The target is a type II toxin-antitoxin system RelE/ParE family toxin from Actinomycetes.

Target sequence: MYLIVPDTDTTEQIAALPTEVLREFAEILSVLELTPWAGQPQNADNPDGAVRRWTFGPAHAGQLVYLIDDRAREVHLLMVQWFGTLGDQP

Starting nanobody (VHH) sequence, numbered sequentially along the chain: ELQLVESGGGLVQAGGSLTVSCAASGFTSDVYFMHWSRQAPGKERELVATIKSSGSIYYADTVKGRFTISRDNAKNTLYLQMNSLKPEDTAMYYCARMDLGGYISTYWGQGTQVTVSG

Predicted starting complex, target first:
Amino acid sequence: MYLIVPDTDTTEQIAALPTEVLREFAEILSVLELTPWAGQPQNADNPDGAVRRWTFGPAHAGQLVYLIDDRAREVHLLMVQWFGTLGDQP
Amino acid sequence: ELQLVESGGGLVQAGGSLTVSCAASGFTSDVYFMHWSRQAPGKERELVATIKSSGSIYYADTVKGRFTISRDNAKNTLYLQMNSLKPEDTAMYYCARMDLGGYISTYWGQGTQVTVSG
């Protein structure tokens, strides 16, 4: 199993995600704990690269970019962005 | 041992009310959000309601106005108050949480059955 490792920037990006998409985001992280190589390569010209991408949310407006450290069994989150028009709602 | 334990499910007549609870024990990390999801026989699991640690809440369209999610931080317990219950609300109801710390961790309960008879 891989540990999911955020940093200060990705922690803030996760906190800004709309509440509506949080369950889907958590489900993606659960898949990364088991099979992180299933994500798409960030660079299509380097399909074996350890930097992967996963889209989520309505119209694929959410993007997760991460680095796989196979030796340490860690997935380092590099970017979590939301490009949609949905925000948090009370 | 880290546990999420749902309770309060049961049989209720249509139009009735029921509250399910999710007790968390053993957690030392900061919770980021919790949610209720449900799965009826033969259907995919669907999101019911989510609450962030900030207090922000989301409800699925199918339950808006009828269900209320809340947390009691002192008791470390998540609630779902369900009013005006319908037969289509019949499902196994699951509690889940995601913690943000040095690592991100996600946890699921075993579920509690809610059955609404017409």

All structures and effects described here come from computation, and none has been measured experimentally.

The first variant, I57H+T106W, takes the starting nanobody as its template. Binder Ile57 in CDR2 only grazes target Thr19, while Thr106 in CDR3 rests against target Ala26 and hydrogen-bonds to Ser30. Predicted affinity decreases sharply, and the template is kept. The variant cannot be placed reliably on the target. A bulky indole may crowd the target helix around Ala26, but its effect cannot be separated from that of I57H.

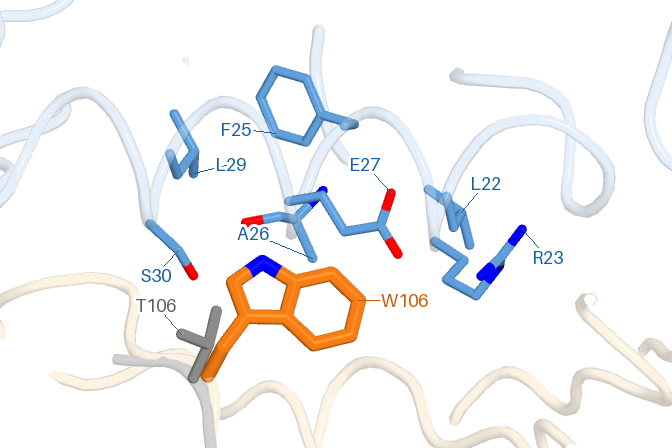
T106W overlaid on the template's pose near target Ala26, Leu29 and Ser30, with the old side chain in gray, the new one in orange and target residues in blue. Only one of the repeated predictions is pictured each time, with dashes for its possible hydrogen bonds; a bond that most other predictions lack is treated as absent in the text.

Y58H+M98A alters CDR2 Tyr58, which lies against target Thr19 and Glu20, and CDR3 Met98, which meets target Phe25 and Ala26. The pair is predicted to diminish binding greatly and is set aside. No dependable binding mode emerges. Both replacements are smaller than the originals, so nonpolar contact may be lost at two sites at once.

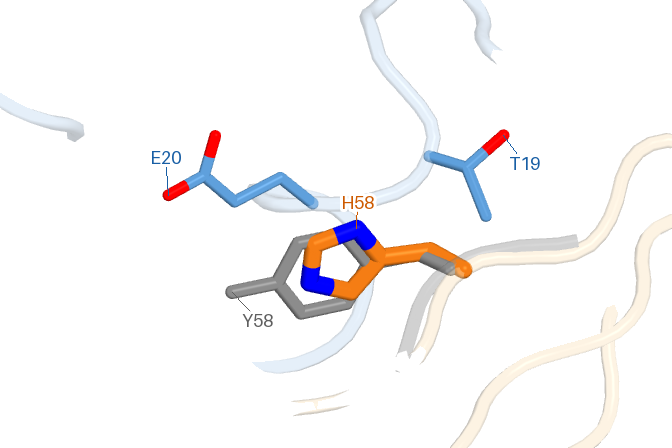
Y58H overlaid on the template's pose, beside target Thr19 and Glu20.

Y32F+F33Y moves a hydroxyl from one CDR1 ring to its neighbor. Binder Tyr32 touches target Ile14, Ala15 and Leu22 and hydrogen-bonds to the backbone of the first two, while binder Phe33 covers target Leu22, Arg23 and Ala26. This variant underperforms the template by a wide margin in silico. Its placement is uncertain, and the pair alone does not show which change is responsible.

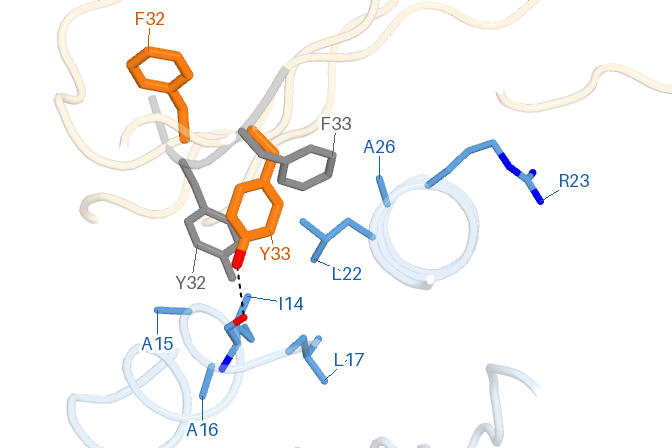
Y32F+F33Y with target Ile14, Ala15, Leu22, Arg23 and Ala26.

T106I replaces the CDR3 threonine that contacts target Ala26 and hydrogen-bonds to Ser30. Predicted affinity is essentially unchanged, so the template stays. Binder Ile106 reaches target Leu29 instead, and this nonpolar contact may roughly offset the interactions given up.

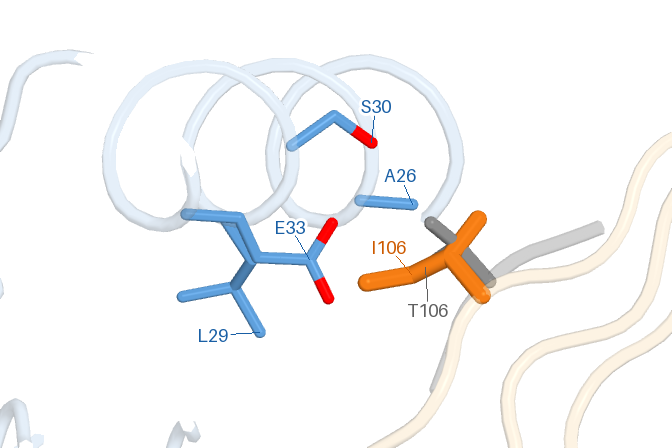
T106I beside target Ala26, Leu29, Ser30 and Glu33.

F33Y alone adds a hydroxyl to the binder ring that sits among target Leu22, Arg23 and Ala26. Predicted affinity decreases steeply, and the modelled complex is unreliable. This change is therefore enough to produce a loss like that of Y32F+F33Y. The site probably fits a phenyl ring closely, leaving a hydroxyl without room or without a hydrogen-bond partner.

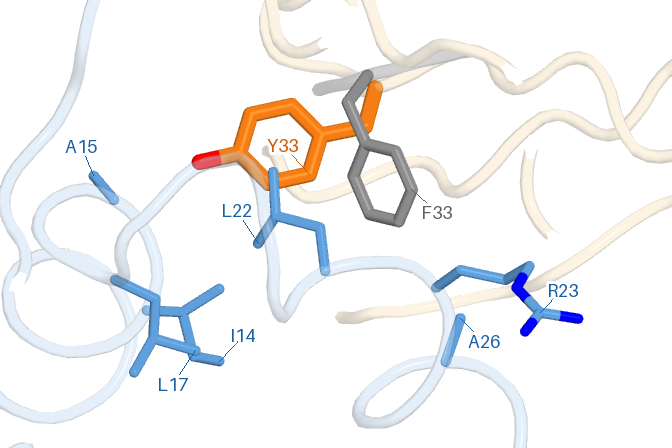
F33Y overlaid on the template's pose, among target Leu22, Arg23 and Ala26.

T50I+Y58W enlarges two CDR2 residues: Thr50, which touches target Thr19 and Leu22, and Tyr58, next to target Thr19 and Glu20. In silico, the variant underperforms severely and is dropped. Its contacts cannot be assigned with confidence. Both positions face target Thr19 at the start of a helix, where space may be limited, although either change could account for the loss.

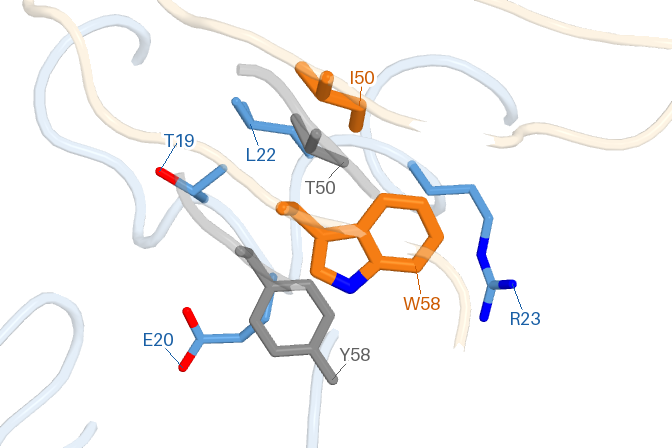
T50I+Y58W with target Thr19, Glu20, Leu22 and Arg23.

Y58E puts a carboxylate in place of the binder ring that lies on target Thr19 and Glu20. The change is predicted to diminish binding drastically. No well-defined complex results. Glutamate lacks the flat aromatic face, and its negative charge is probably repelled by target Glu20.

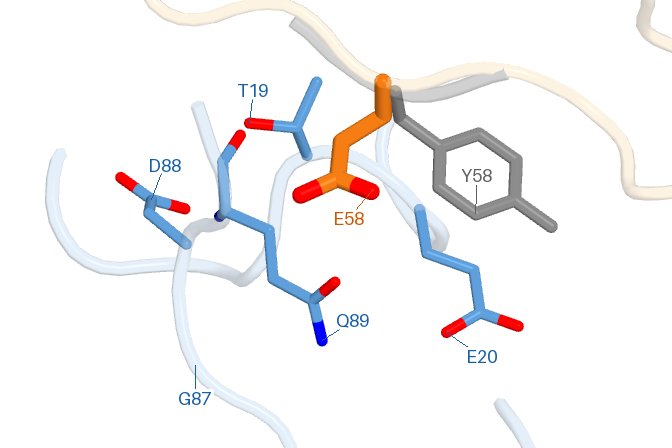
Y58E overlaid on the template's pose, near target Thr19, Glu20 and Asp88.

Y58H, now on its own, exchanges the same tyrosine over target Thr19 and Glu20 for a smaller ring. Predicted affinity decreases, though less than with glutamate, and the starting nanobody remains the template. The binding mode is again uncertain. Histidine may preserve some ring contact without matching the reach of tyrosine. The larger loss with Y58H+M98A suggests that binder Met98 makes its own contribution.

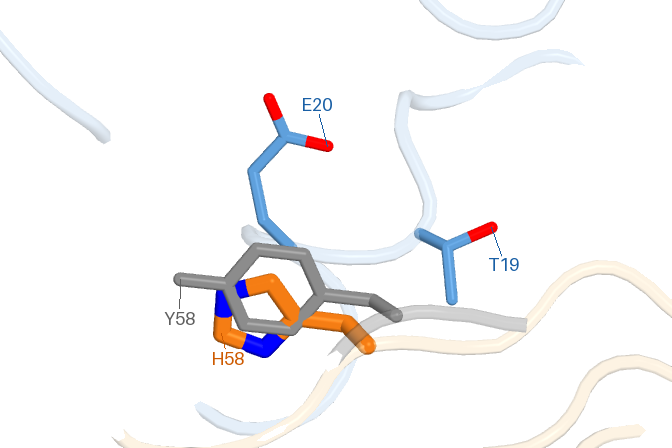
Y58H beside target Thr19 and Glu20.

Y32F removes the hydroxyl from CDR1 Tyr32, which hydrogen-bonds to the backbone of target Ile14 and Ala15 and also touches Leu22. The variant outperforms the template in silico and replaces it. Binder Phe32 keeps its contacts with all three target residues but forms neither hydrogen bond. On this nonpolar patch, those bonds may not repay the cost of taking a hydroxyl out of water.

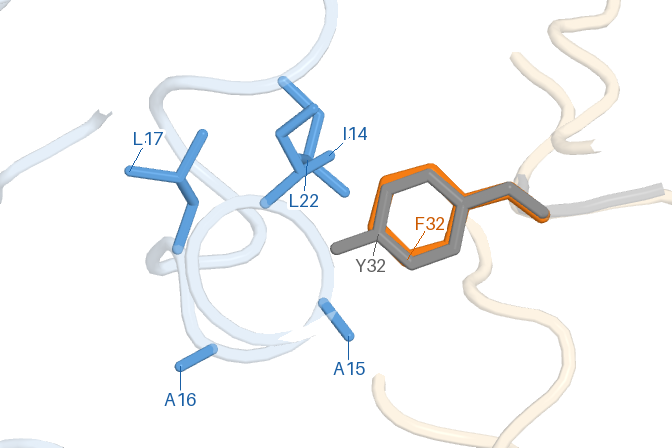
Y32F with target Ile14, Ala15, Leu17 and Leu22.

H35A reduces CDR1 His35, which leans on target Arg23, to a methyl side chain. A large decrease in predicted affinity follows, and the change is discarded. The nanobody no longer has a trustworthy position on the target. Alanine may be too short to meet the arginine, leaving a gap beside it.

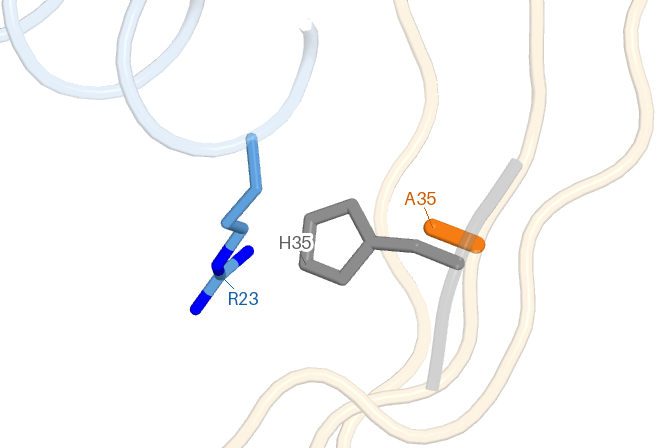
H35A next to target Arg23.

H35T substitutes a small, branched, polar residue for the same histidine against target Arg23. This change is predicted to boost binding and joins Y32F in the template. Binder Thr35 still touches Arg23, and framework Trp108 gains contacts with target Ala26 and Glu27. Threonine plausibly offers the arginine more surface than alanine does, yet lets the target helix settle closer than histidine allows.

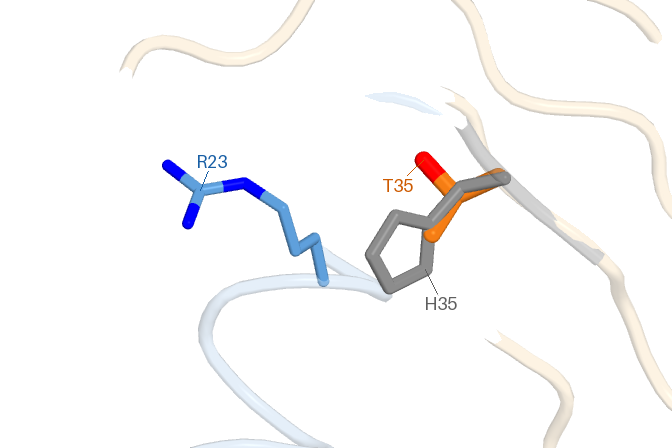
H35T next to target Arg23.

F32Y returns the hydroxyl to the binder ring that rests on target Ile14, Ala15 and Leu22. Predicted affinity decreases, and Phe32 is retained. Tyrosine keeps these contacts and re-forms the hydrogen bonds to the backbone of target Ile14 and Ala15. The preference for phenylalanine thus holds with either histidine or threonine at binder position 35, consistent with a cost for burying the hydroxyl.

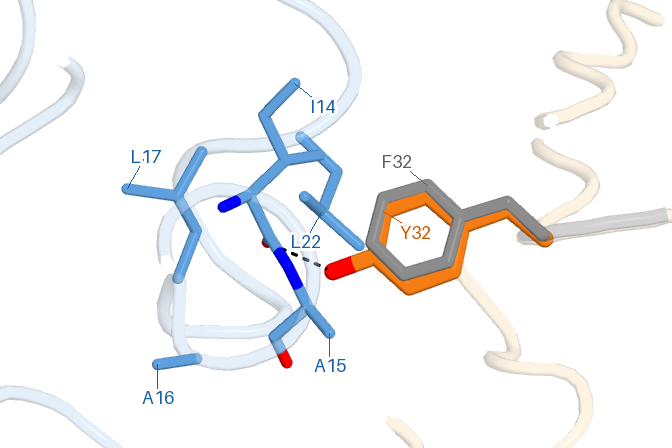
F32Y with target Ile14, Ala15, Leu17 and Leu22.

G102E+T106I changes two CDR3 residues that only brush the target in the current template: Gly102 near target Ile4, Val5 and Pro6, and Thr106 near target Ala26 and Ser30. Predicted affinity increases, and both changes enter the template. Binder Ile106 sits against target Ala26 and Leu29, whereas Glu102 makes only marginal contact with target Val5 and Pro6. Added nonpolar contact on the helix is a plausible reason. However, T106I alone is neutral in the starting nanobody, and neither change is isolated in this template, so the credit cannot be assigned.

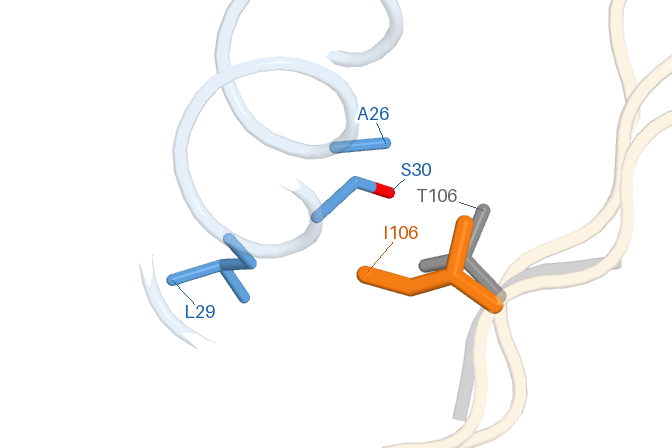
T106I beside target Ala26, Leu29 and Ser30.

F32V+F33I swaps two CDR1 rings for branched aliphatic side chains. Binder Phe32 contacts target Ile14, Ala15 and Leu22, and Phe33 contacts target Leu22, Arg23 and Ala26. The pair is predicted to diminish binding strongly and is not adopted. No convincing docking arrangement is found. Hydrophobicity alone seems insufficient, and at least one of these positions probably needs the size or flatness of a ring.

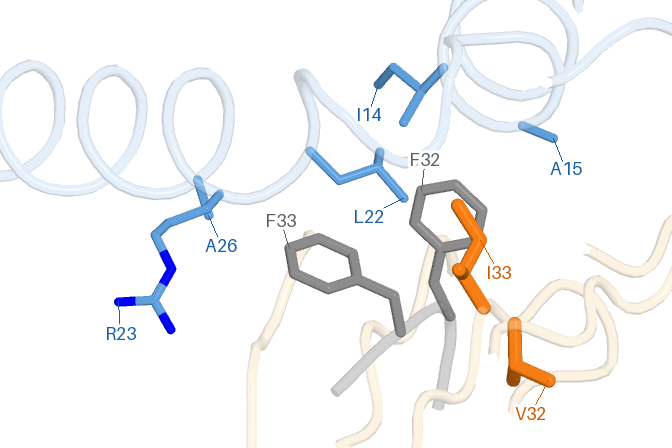
F32V+F33I with target Ile14, Ala15, Leu22, Arg23 and Ala26.

I106Y places an aromatic side chain where CDR3 Ile106 meets target Ala26 and Leu29. The variant underperforms in silico, so isoleucine stays. Binder Tyr106 touches Ala26 but not Leu29. Elsewhere, binder Phe33 and Thr35 lose contact with target Arg23, and Met98 with target Phe25. These more distant losses suggest that the larger ring levers the helix away from the nanobody.

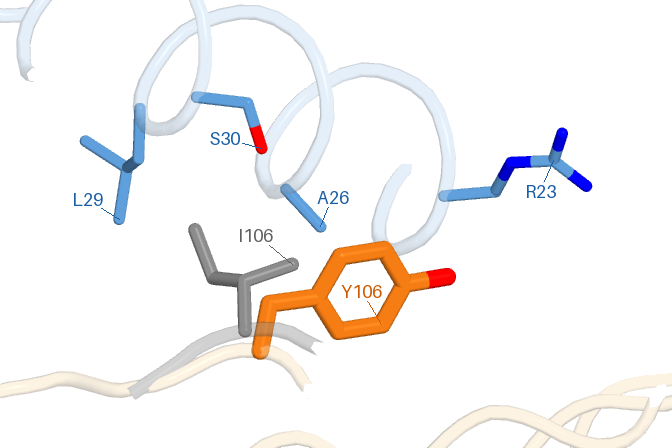
I106Y with target Arg23, Ala26, Leu29 and Ser30.

F33N+T35Q introduces amides at CDR1 Phe33, which spans target Leu22, Arg23 and Ala26, and at Thr35, which adjoins target Arg23. Predicted affinity decreases greatly, leaving the template unchanged. The modelled complex is too uncertain to interpret. Asparagine probably cannot replace the nonpolar ring, and glutamine may be too long for its site, but the two effects are not separated.

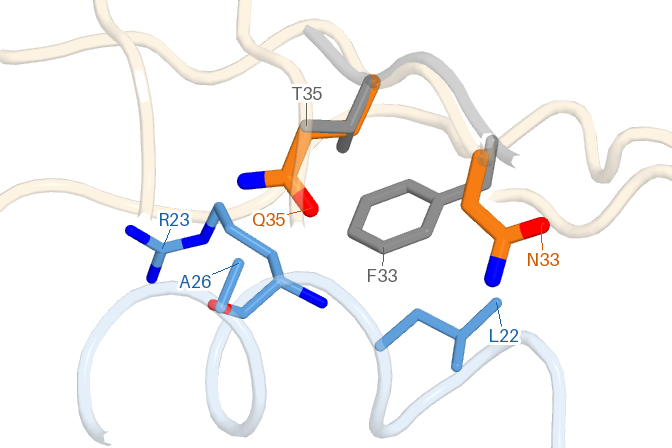
F33N+T35Q overlaid on the template's pose, near target Leu22, Arg23 and Ala26.

The best variant of the series carries Y32F+H35T+G102E+T106I. It far outperforms the starting nanobody in silico, and its interface is predicted with confidence.

Final sequence: ELQLVESGGGLVQAGGSLTVSCAASGFTSDVFFMTWSRQAPGKERELVATIKSSGSIYYADTVKGRFTISRDNAKNTLYLQMNSLKPEDTAMYYCARMDLGEYISIYWGQGTQVTVSG

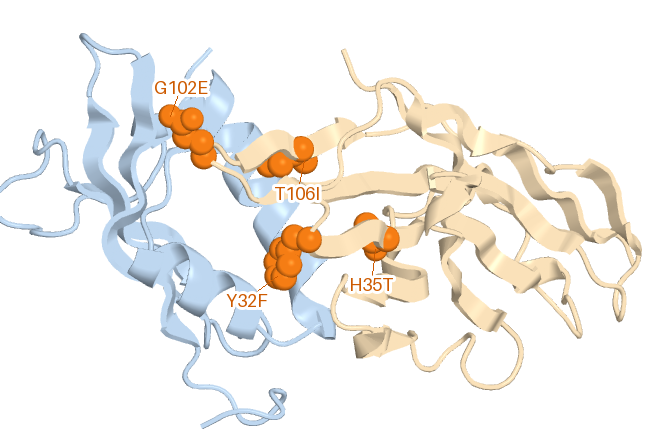
The whole final complex, with the target in pale blue, the binder in pale orange and the side chains that differ from the start as orange spheres.

Overall, the predictions favor a binder that covers the target's helical surface from Ile14 to Ser30 with closely fitted, mostly nonpolar side chains. Phenylalanine is preferred at binder positions 32 and 33, both meeting target Leu22. Threonine suits position 35, against target Arg23, and tyrosine suits position 58, where it covers target Thr19 and, in the final model, hydrogen-bonds to Glu20. Binder Met98 appears to be needed against target Phe25 and Ala26, while position 106 accommodates a medium-sized branched residue such as isoleucine against target Ala26 and Leu29.

Other modelled contacts are not probed by any variant. Binder Lys52 hydrogen-bonds to the backbone of target Ala15 and Leu17, Tyr103 rests on target Leu3 and Val5, and Ile104 pairs its backbone with that of target Ile4 in a strand. From the framework, Ser37 and Leu47 meet target Arg23, and Trp108 hydrogen-bonds to target Ser30.

The predictions disfavor a ring hydroxyl at binder position 32 or 33, alanine at 35, histidine or especially glutamate at 58, and tyrosine at 106. Paired changes also argue, less directly, against removing the rings at 32 and 33 or adding bulk at 50 and 58.